The target is a transposase from Bacillaceae, or possibly one domain of it. Its site is a largely helical surface that mixes hydrophobic side chains with polar and charged ones.

Target sequence: MPYHKNKMAAFEAAQNGMRKVTDVYVNLQAMKHDPEFGREVKRFWEEINEAYQQVENADEVASEHQREQLSEFRETLKQYVSELNEYNDLR

The binder is a nanobody (VHH), and it starts as: EVQLVESGGGLVQAGESLRLSCAASGSISSFTTMGWYRQPPGKQREGVAAILSSGTAGYAESVKGRFAISKANAKNTVYLQMNSLRPEDTAVYYCKVRIGSRSYWGQGTQVTVSS

Computed backbone of the complex, before any changes:
Amino acid sequence: MPYHKNKMAAFEAAQNGMRKVTDVYVNLQAMKHDPEFGREVKRFWEEINEAYQQVENADEVASEHQREQLSEFRETLKQYVSELNEYNDLR
Amino acid sequence: EVQLVESGGGLVQAGESLRLSCAASGSISSFTTMGWYRQPPGKQREGVAAILSSGTAGYAESVKGRFAISKANAKNTVYLQMNSLRPEDTAVYYCKVRIGSRSYWGQGTQVTVSS
């Protein structure tokens, strides 16, 4: 019942999760030698996990158009994780 | 193979605005992430802004509120609107795009902000 009334809210939550993780992702690439880097990496993992959950929740009630966008979000999250794993090679 | 060409750099005074463009040789609707990076003099390259295919955008803290990333799919172009420029924003600005596991970089455009 709640989810059919809040179809747009679930998709908007996934969008907001992607904004938050994208902010942290970009900011990490500005902080390579910053003393706060480790804290920001921890925040990155927290935001990644939250964004995955929000995408999964939205996918349960998504329209076909929304499902396509959620698939792109999922691929982007995978890409962020892959890039973080190779972060020490950034110059 | 994707080719990226940045333009719109130049010399401006503090407080002024510039708009950078990154024209891509392929359809940008197929890119998962598009972004702007910069390399200040004597420093390592750093992230500035990224935009997803959906239009969702993220920013480095140092530029949030002043810079805006956008895209125009019909023009295969990614933009960076840079407002309230400061001397600290002086850098070579690079466009980067990602398709799957591959990334592509432009050659860069110089932005110089004098006081």

Numbering runs sequentially along each chain, not by an antibody scheme. All structures and outcomes here are computed, and none is confirmed by experiment.

At the start, the binder's CDR2 loop lies against target M18, R19, D23, E72, F73 and T76. Its CDR3 forms salt bridges with target E83, and its framework meets the target around Q29. Each round makes replacements in the template, meaning the best binder so far.

Does the binder attach better after S53→N in CDR2?

Prediction: No, about as before. Serine hydrogen-bonds to target E72, while asparagine only brushes it, so that bond seems dispensable. The template keeps S53.

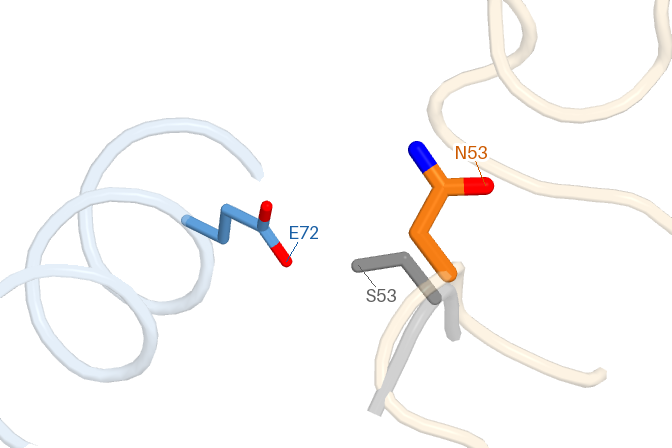
S53→N beside target E72, with the old side chain gray, the new one orange and target residues blue. Only one of the repeated predictions is pictured each time, with dashes for its possible hydrogen bonds; some don't hold up in repeat predictions, and the text doesn't count them.

If A50→P is made in CDR2, does binding suffer?

Prediction: Yes, it suffers. Alanine grazes target T22 and V26, but the proline variant has no reliable placement on the target. Proline may distort the backbone here, and A50 stays.

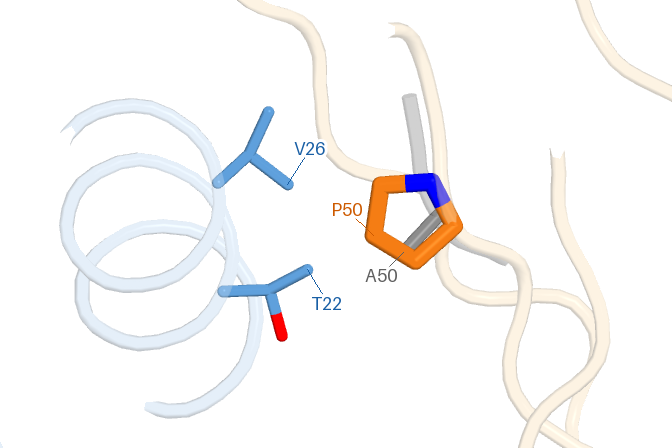
A50→P near target T22 and V26.

What does G58→P in CDR2 do to binding?

Prediction: It impairs binding. Glycine lies lightly against target T22, D23 and V26, and with proline the docking becomes uncertain. The ring may be too bulky or too rigid, and it is not kept.

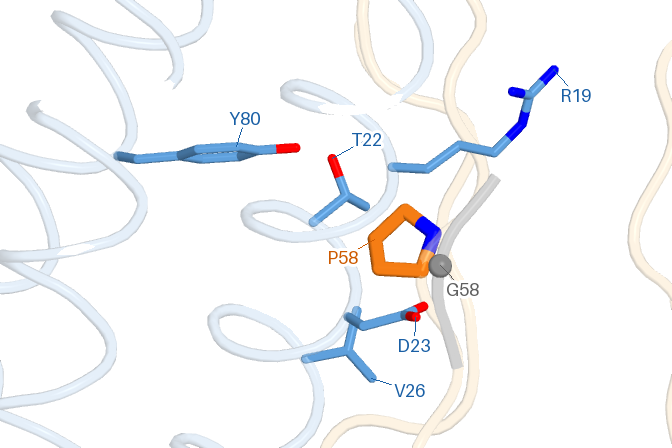
G58→P laid onto the template's pose, near target T22, D23 and V26.

Does T56→S in CDR2 favour or disfavour binding?

Prediction: It disfavours binding. Threonine rests against target M18 and R19, whereas the serine variant cannot be placed with confidence. Serine keeps the hydroxyl but lacks the methyl, suggesting that nonpolar contact matters. T56 stays.

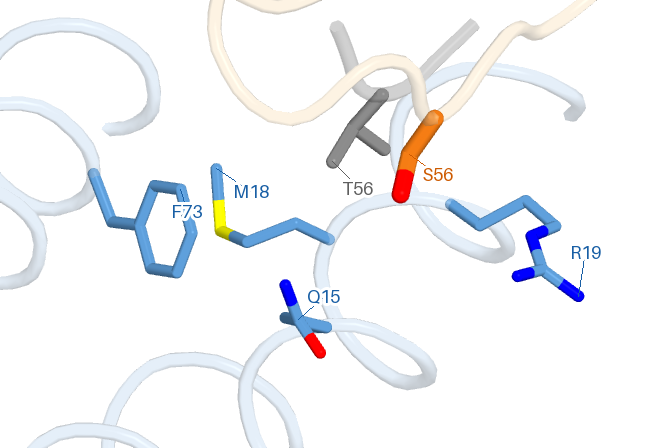
T56→S among target Q15, M18, R19 and F73.

Does the binder attach better after G58→S?

Prediction: No, it attaches less well. Glycine's light contact with target T22, D23 and V26 gives way to an uncertain arrangement. Even a small side chain may be too much, and the template is unchanged.

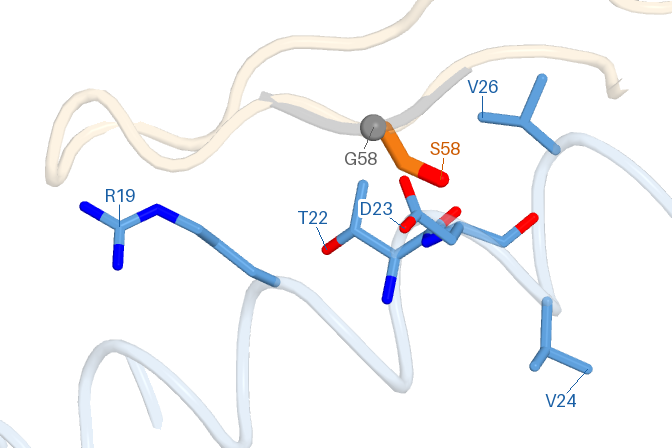
G58→S laid onto the template's pose, near target T22, D23 and V26.

If T32→G/S54→T is made, spanning CDR1 and CDR2, does binding suffer?

Prediction: No, it holds about steady. Binder position 32 loses faint contact with target T76 and Q79, while position 54 keeps target F73 and adds E72. The effects may cancel, or both may be small. Neither replacement is carried forward.

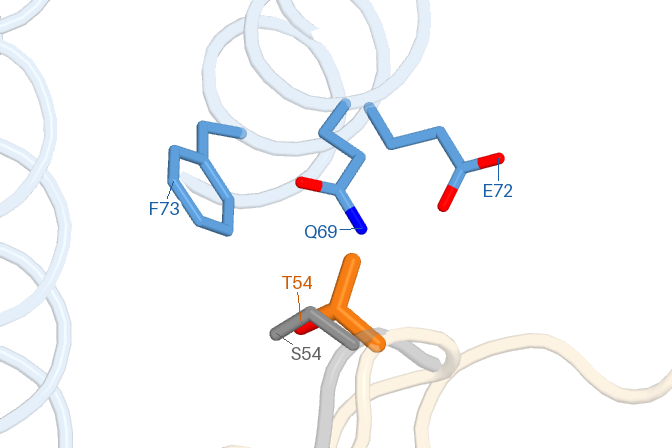
S54→T beside target Q69, E72 and F73.

What does G58→F do to binding?

Prediction: It impairs binding. No dependable complex emerges, plausibly because an aromatic ring cannot fit where glycine approaches target T22 and D23. G58 stays.

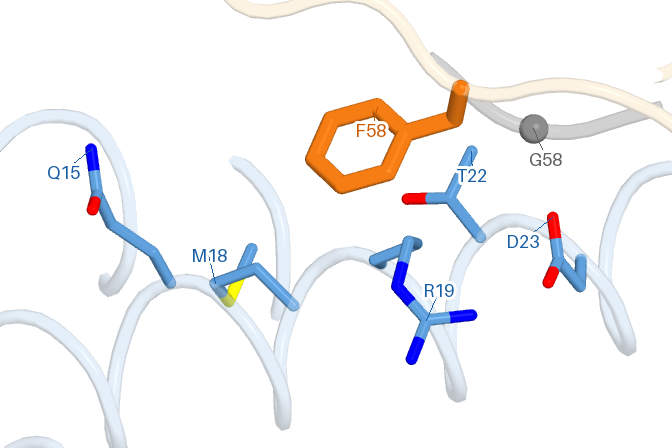
G58→F near target M18, R19, T22 and D23.

Does T33→Q in CDR1 favour or disfavour binding?

Prediction: It does neither. Threonine skims target T76 and Q79, while glutamine hydrogen-bonds to target Y25 and Y80 and leans on Y25. The cost of burying a flexible polar side chain may offset these gains. The template keeps T33.

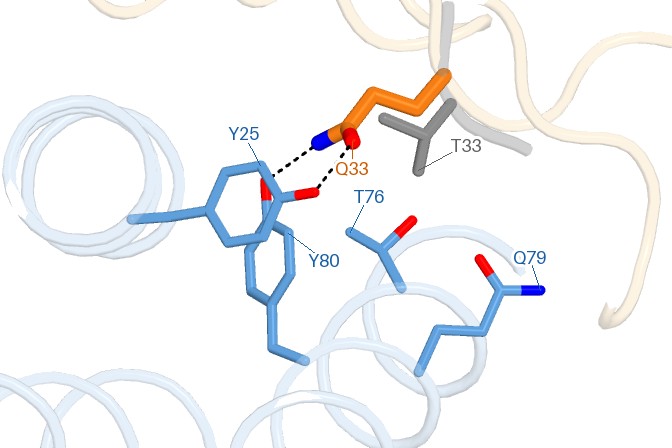
T33→Q among target Y25, T76, Q79 and Y80.

Does the binder attach better after Y59→N in CDR2?

Prediction: No, it attaches less well. Binder Y59 makes a backbone hydrogen bond to target D23. Asparagine could in principle do the same, yet the variant's placement is doubtful, so the ring may help support the local structure. Y59 stays.

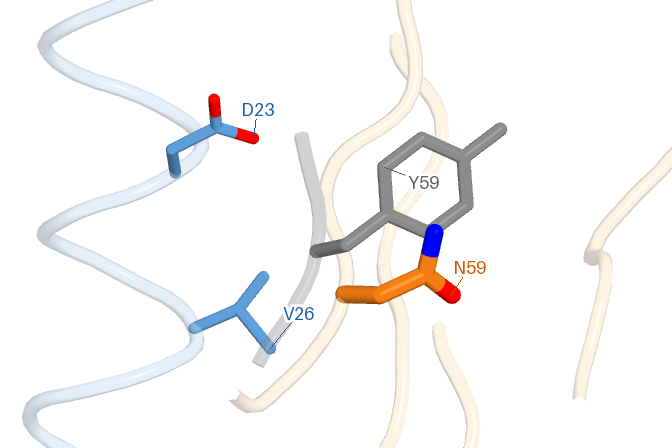
Y59→N beside target D23 and V26.

If L52→Y is made in CDR2, does binding suffer?

Prediction: Yes, it suffers. Leucine nestles against target M18 and T76, but the tyrosine variant finds no convincing fit. Its larger, polar-tipped ring probably suits this space poorly, and it is set aside.

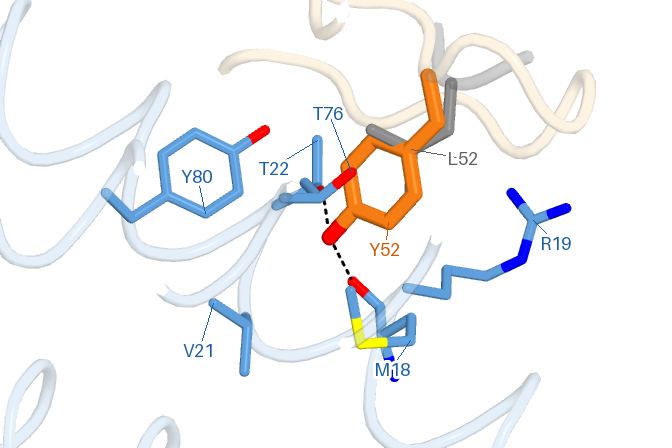
L52→Y among target M18, T22, T76 and Y80.

What does L52→I/S53→N do to binding?

Prediction: It enhances binding, and the pair enters the template. Binder position 52 trades target M18 for F73 and keeps T76, while position 53 loses its hydrogen bond to target E72. Elsewhere, binder T32 settles against target Q79 and binder K96 bonds to target Q29, though binder E61 loses its backbone bond to target N27. Since S53→N alone changes little, isoleucine's shape is the likelier cause, but a joint effect remains possible.

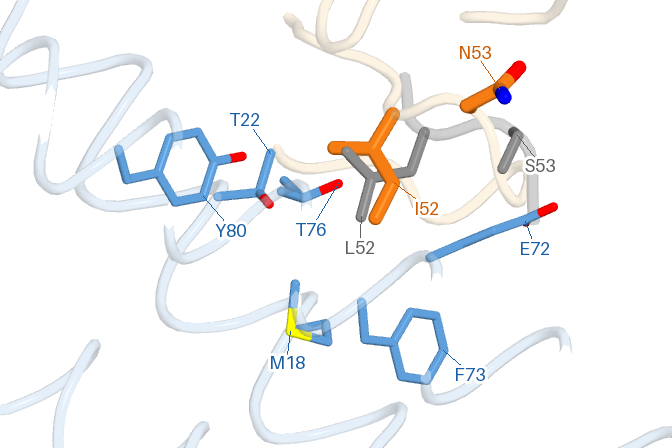
L52→I/S53→N near target M18, E72, F73 and T76.

Does T33→S favour or disfavour binding?

Prediction: It disfavours binding. In this template, binder T33 sits against target Y25 and Y80, whereas serine makes no lasting contact. The methyl appears to be what reaches those rings, and T33 stays.

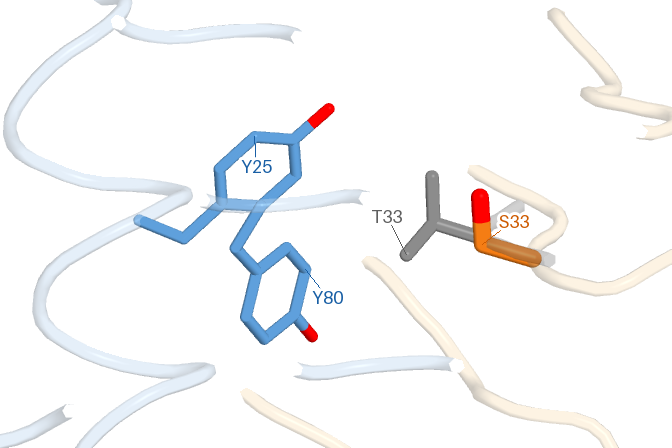
T33→S beside target Y25 and Y80.

Does the binder attach better after I52→S?

Prediction: No, it attaches less well. Isoleucine covers target F73 and T76, and with serine the complex is no longer well defined. A small polar group probably leaves this patch unfilled. I52 stays.

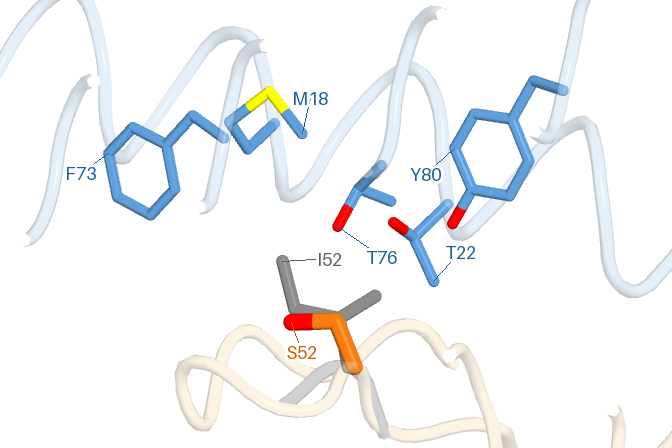
I52→S laid onto the template's pose, near target M18, F73 and T76.

If T33→I is made, does binding suffer?

Prediction: No, it actually improves, and I33 joins the template. Isoleucine meets the same target residues as threonine, Y25 and Y80, but offers more hydrocarbon, which likely suits their rings. Binder Y59 and E61 also gain backbone hydrogen bonds to target N27, and binder R98 bonds to target S82. Binder K96 loses its bond to target Q29.

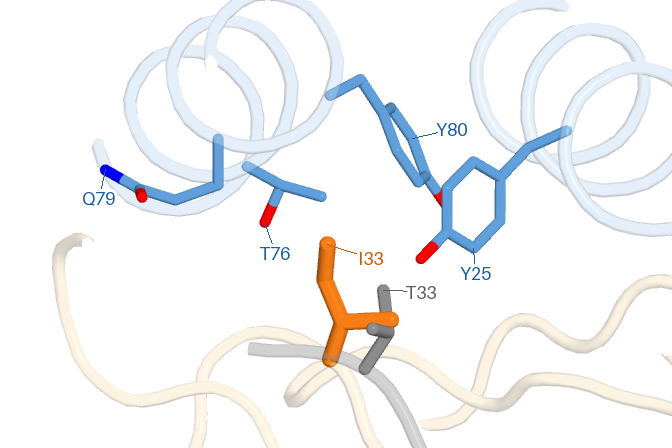
T33→I among target Y25, T76, Q79 and Y80.

What does A50→K/S101→M, spanning CDR2 and CDR3, do to binding?

Prediction: It impairs binding severely. Binder A50 now rests on target Y25, and binder S101 grazes target Q79, S82 and E86, but the variant has no trustworthy docking. Crowding a charged lysine into alanine's place is a plausible cause, although neither replacement is tested alone. Both are dropped.

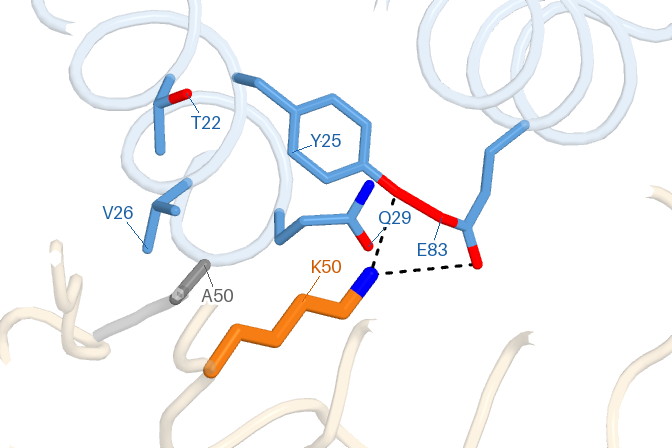
A50→K near target T22, Y25, V26, Q29 and E83.

Does G58→D/Y59→F favour or disfavour binding?

Prediction: It strongly disfavours binding. In the template, binder G58 lies near target D23, and binder Y59 makes backbone bonds to target D23 and N27. The variant cannot be positioned reliably. Aspartate may crowd the helix and repel target D23, but its effect cannot be separated from the loss of tyrosine's hydroxyl. The template stands.

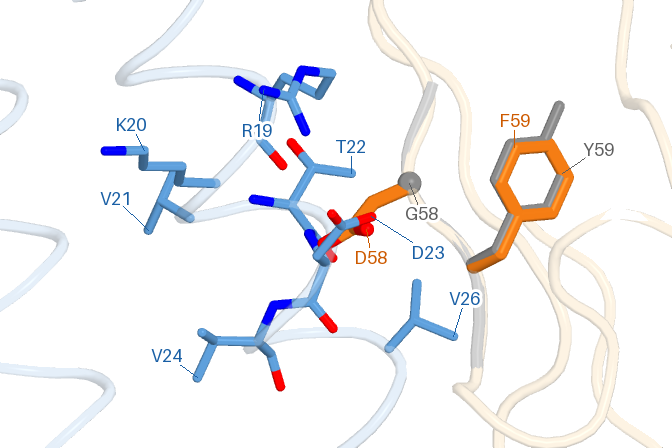
G58→D/Y59→F laid onto the template's pose, near target R19, T22, D23 and V26.

Does the binder attach better after S101→G?

Prediction: Yes, it attaches better, and G101 is kept. Serine only brushes target Q79, S82 and E86, whereas glycine makes a backbone hydrogen bond to Q79. Binder K96 also gains a bond to target Y25. Glycine's flexibility may let CDR3 settle closer.

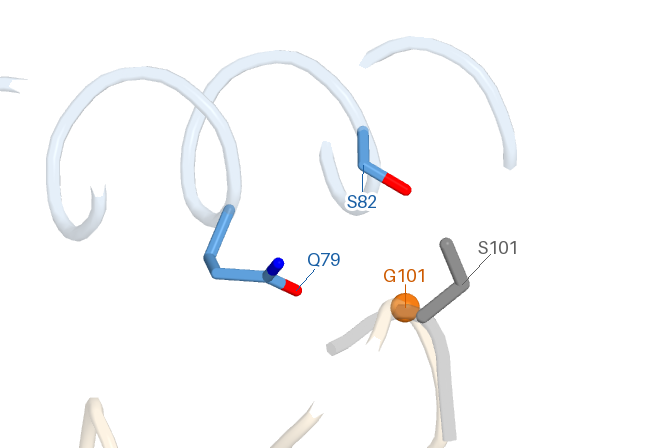
S101→G beside target Q79 and S82.

If Y59→P is made, does binding suffer?

Prediction: Yes, it suffers. The backbone bonds to target D23 and N27 vanish, which fits proline lacking both a backbone NH and tyrosine's aromatic ring. Binder K64 loses its salt bridge to target D23 and binder I52 leaves target F73, although binder R98 gains contact with target Q79. Y59 stays.

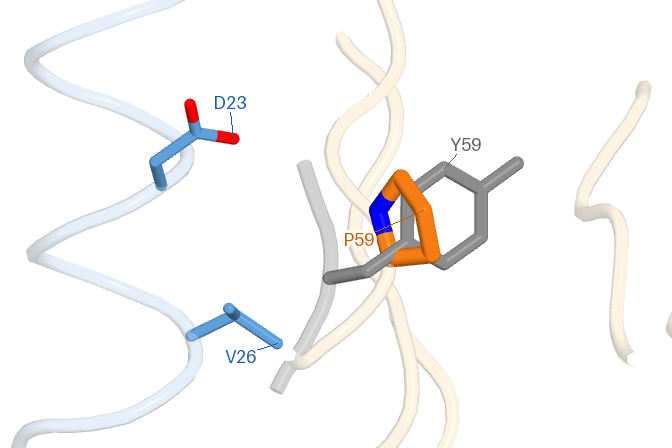
Y59→P beside target D23 and V26.

What does T56→I do to binding?

Prediction: It enhances binding, and I56 enters the template. Threonine at this stage lies against target R19 alone, while isoleucine spreads across target Q15, M18, R19 and F73. Binder S54 gives up its contact with target F73. Together with the serine result, this suggests that position 56 benefits from nonpolar bulk.

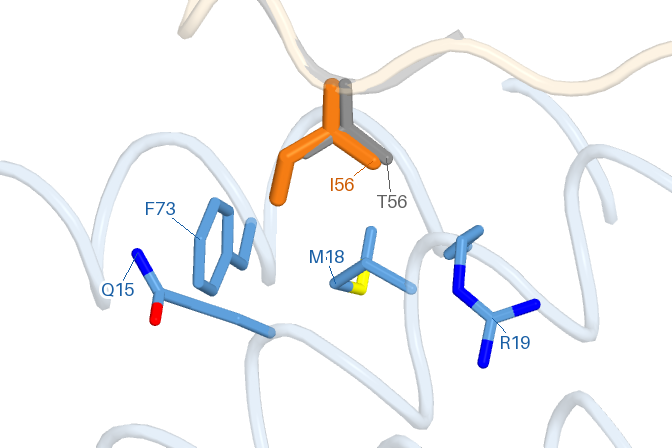
T56→I among target Q15, M18, R19 and F73.

The best design overall carries T33→I/L52→I/S53→N/T56→I/S101→G. It is predicted to bind far better than the start, and its interface is modelled with confidence.

Final sequence: EVQLVESGGGLVQAGESLRLSCAASGSISSFTIMGWYRQPPGKQREGVAAIINSGIAGYAESVKGRFAISKANAKNTVYLQMNSLRPEDTAVYYCKVRIGGRSYWGQGTQVTVSS

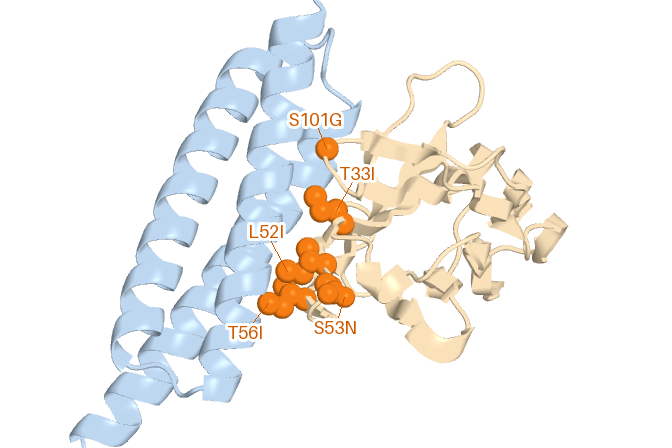
The whole final complex, with the target pale blue, the binder pale orange and the side chains that differ from the start as orange spheres.

What, then, does this target want? The predictions favour branched hydrophobic side chains on the binder: I33 against target Y25 and Y80, I52 against target M18, F73 and T76, and I56 against target Q15, M18, R19 and F73. They favour small residues at binder A50, G58 and G101, the last bonding to target Q79 through its backbone.

Polar contacts surround this core. Binder Y59 makes a backbone bond to target D23, which also forms a salt bridge with binder K64. Binder K96 bonds to target Y25 and E83, and binder R98 to target Q79, S82, E83 and E86. These positive charges suit the acidic surface, though no round replaces them. Binder positions 32, 53 and 54 appear more tolerant.

The predictions argue against serine at binder positions 33, 52 and 56, tyrosine at 52, and proline at 50. They also disfavour every variant tried that replaces binder G58 or Y59, as well as the pair A50→K/S101→M.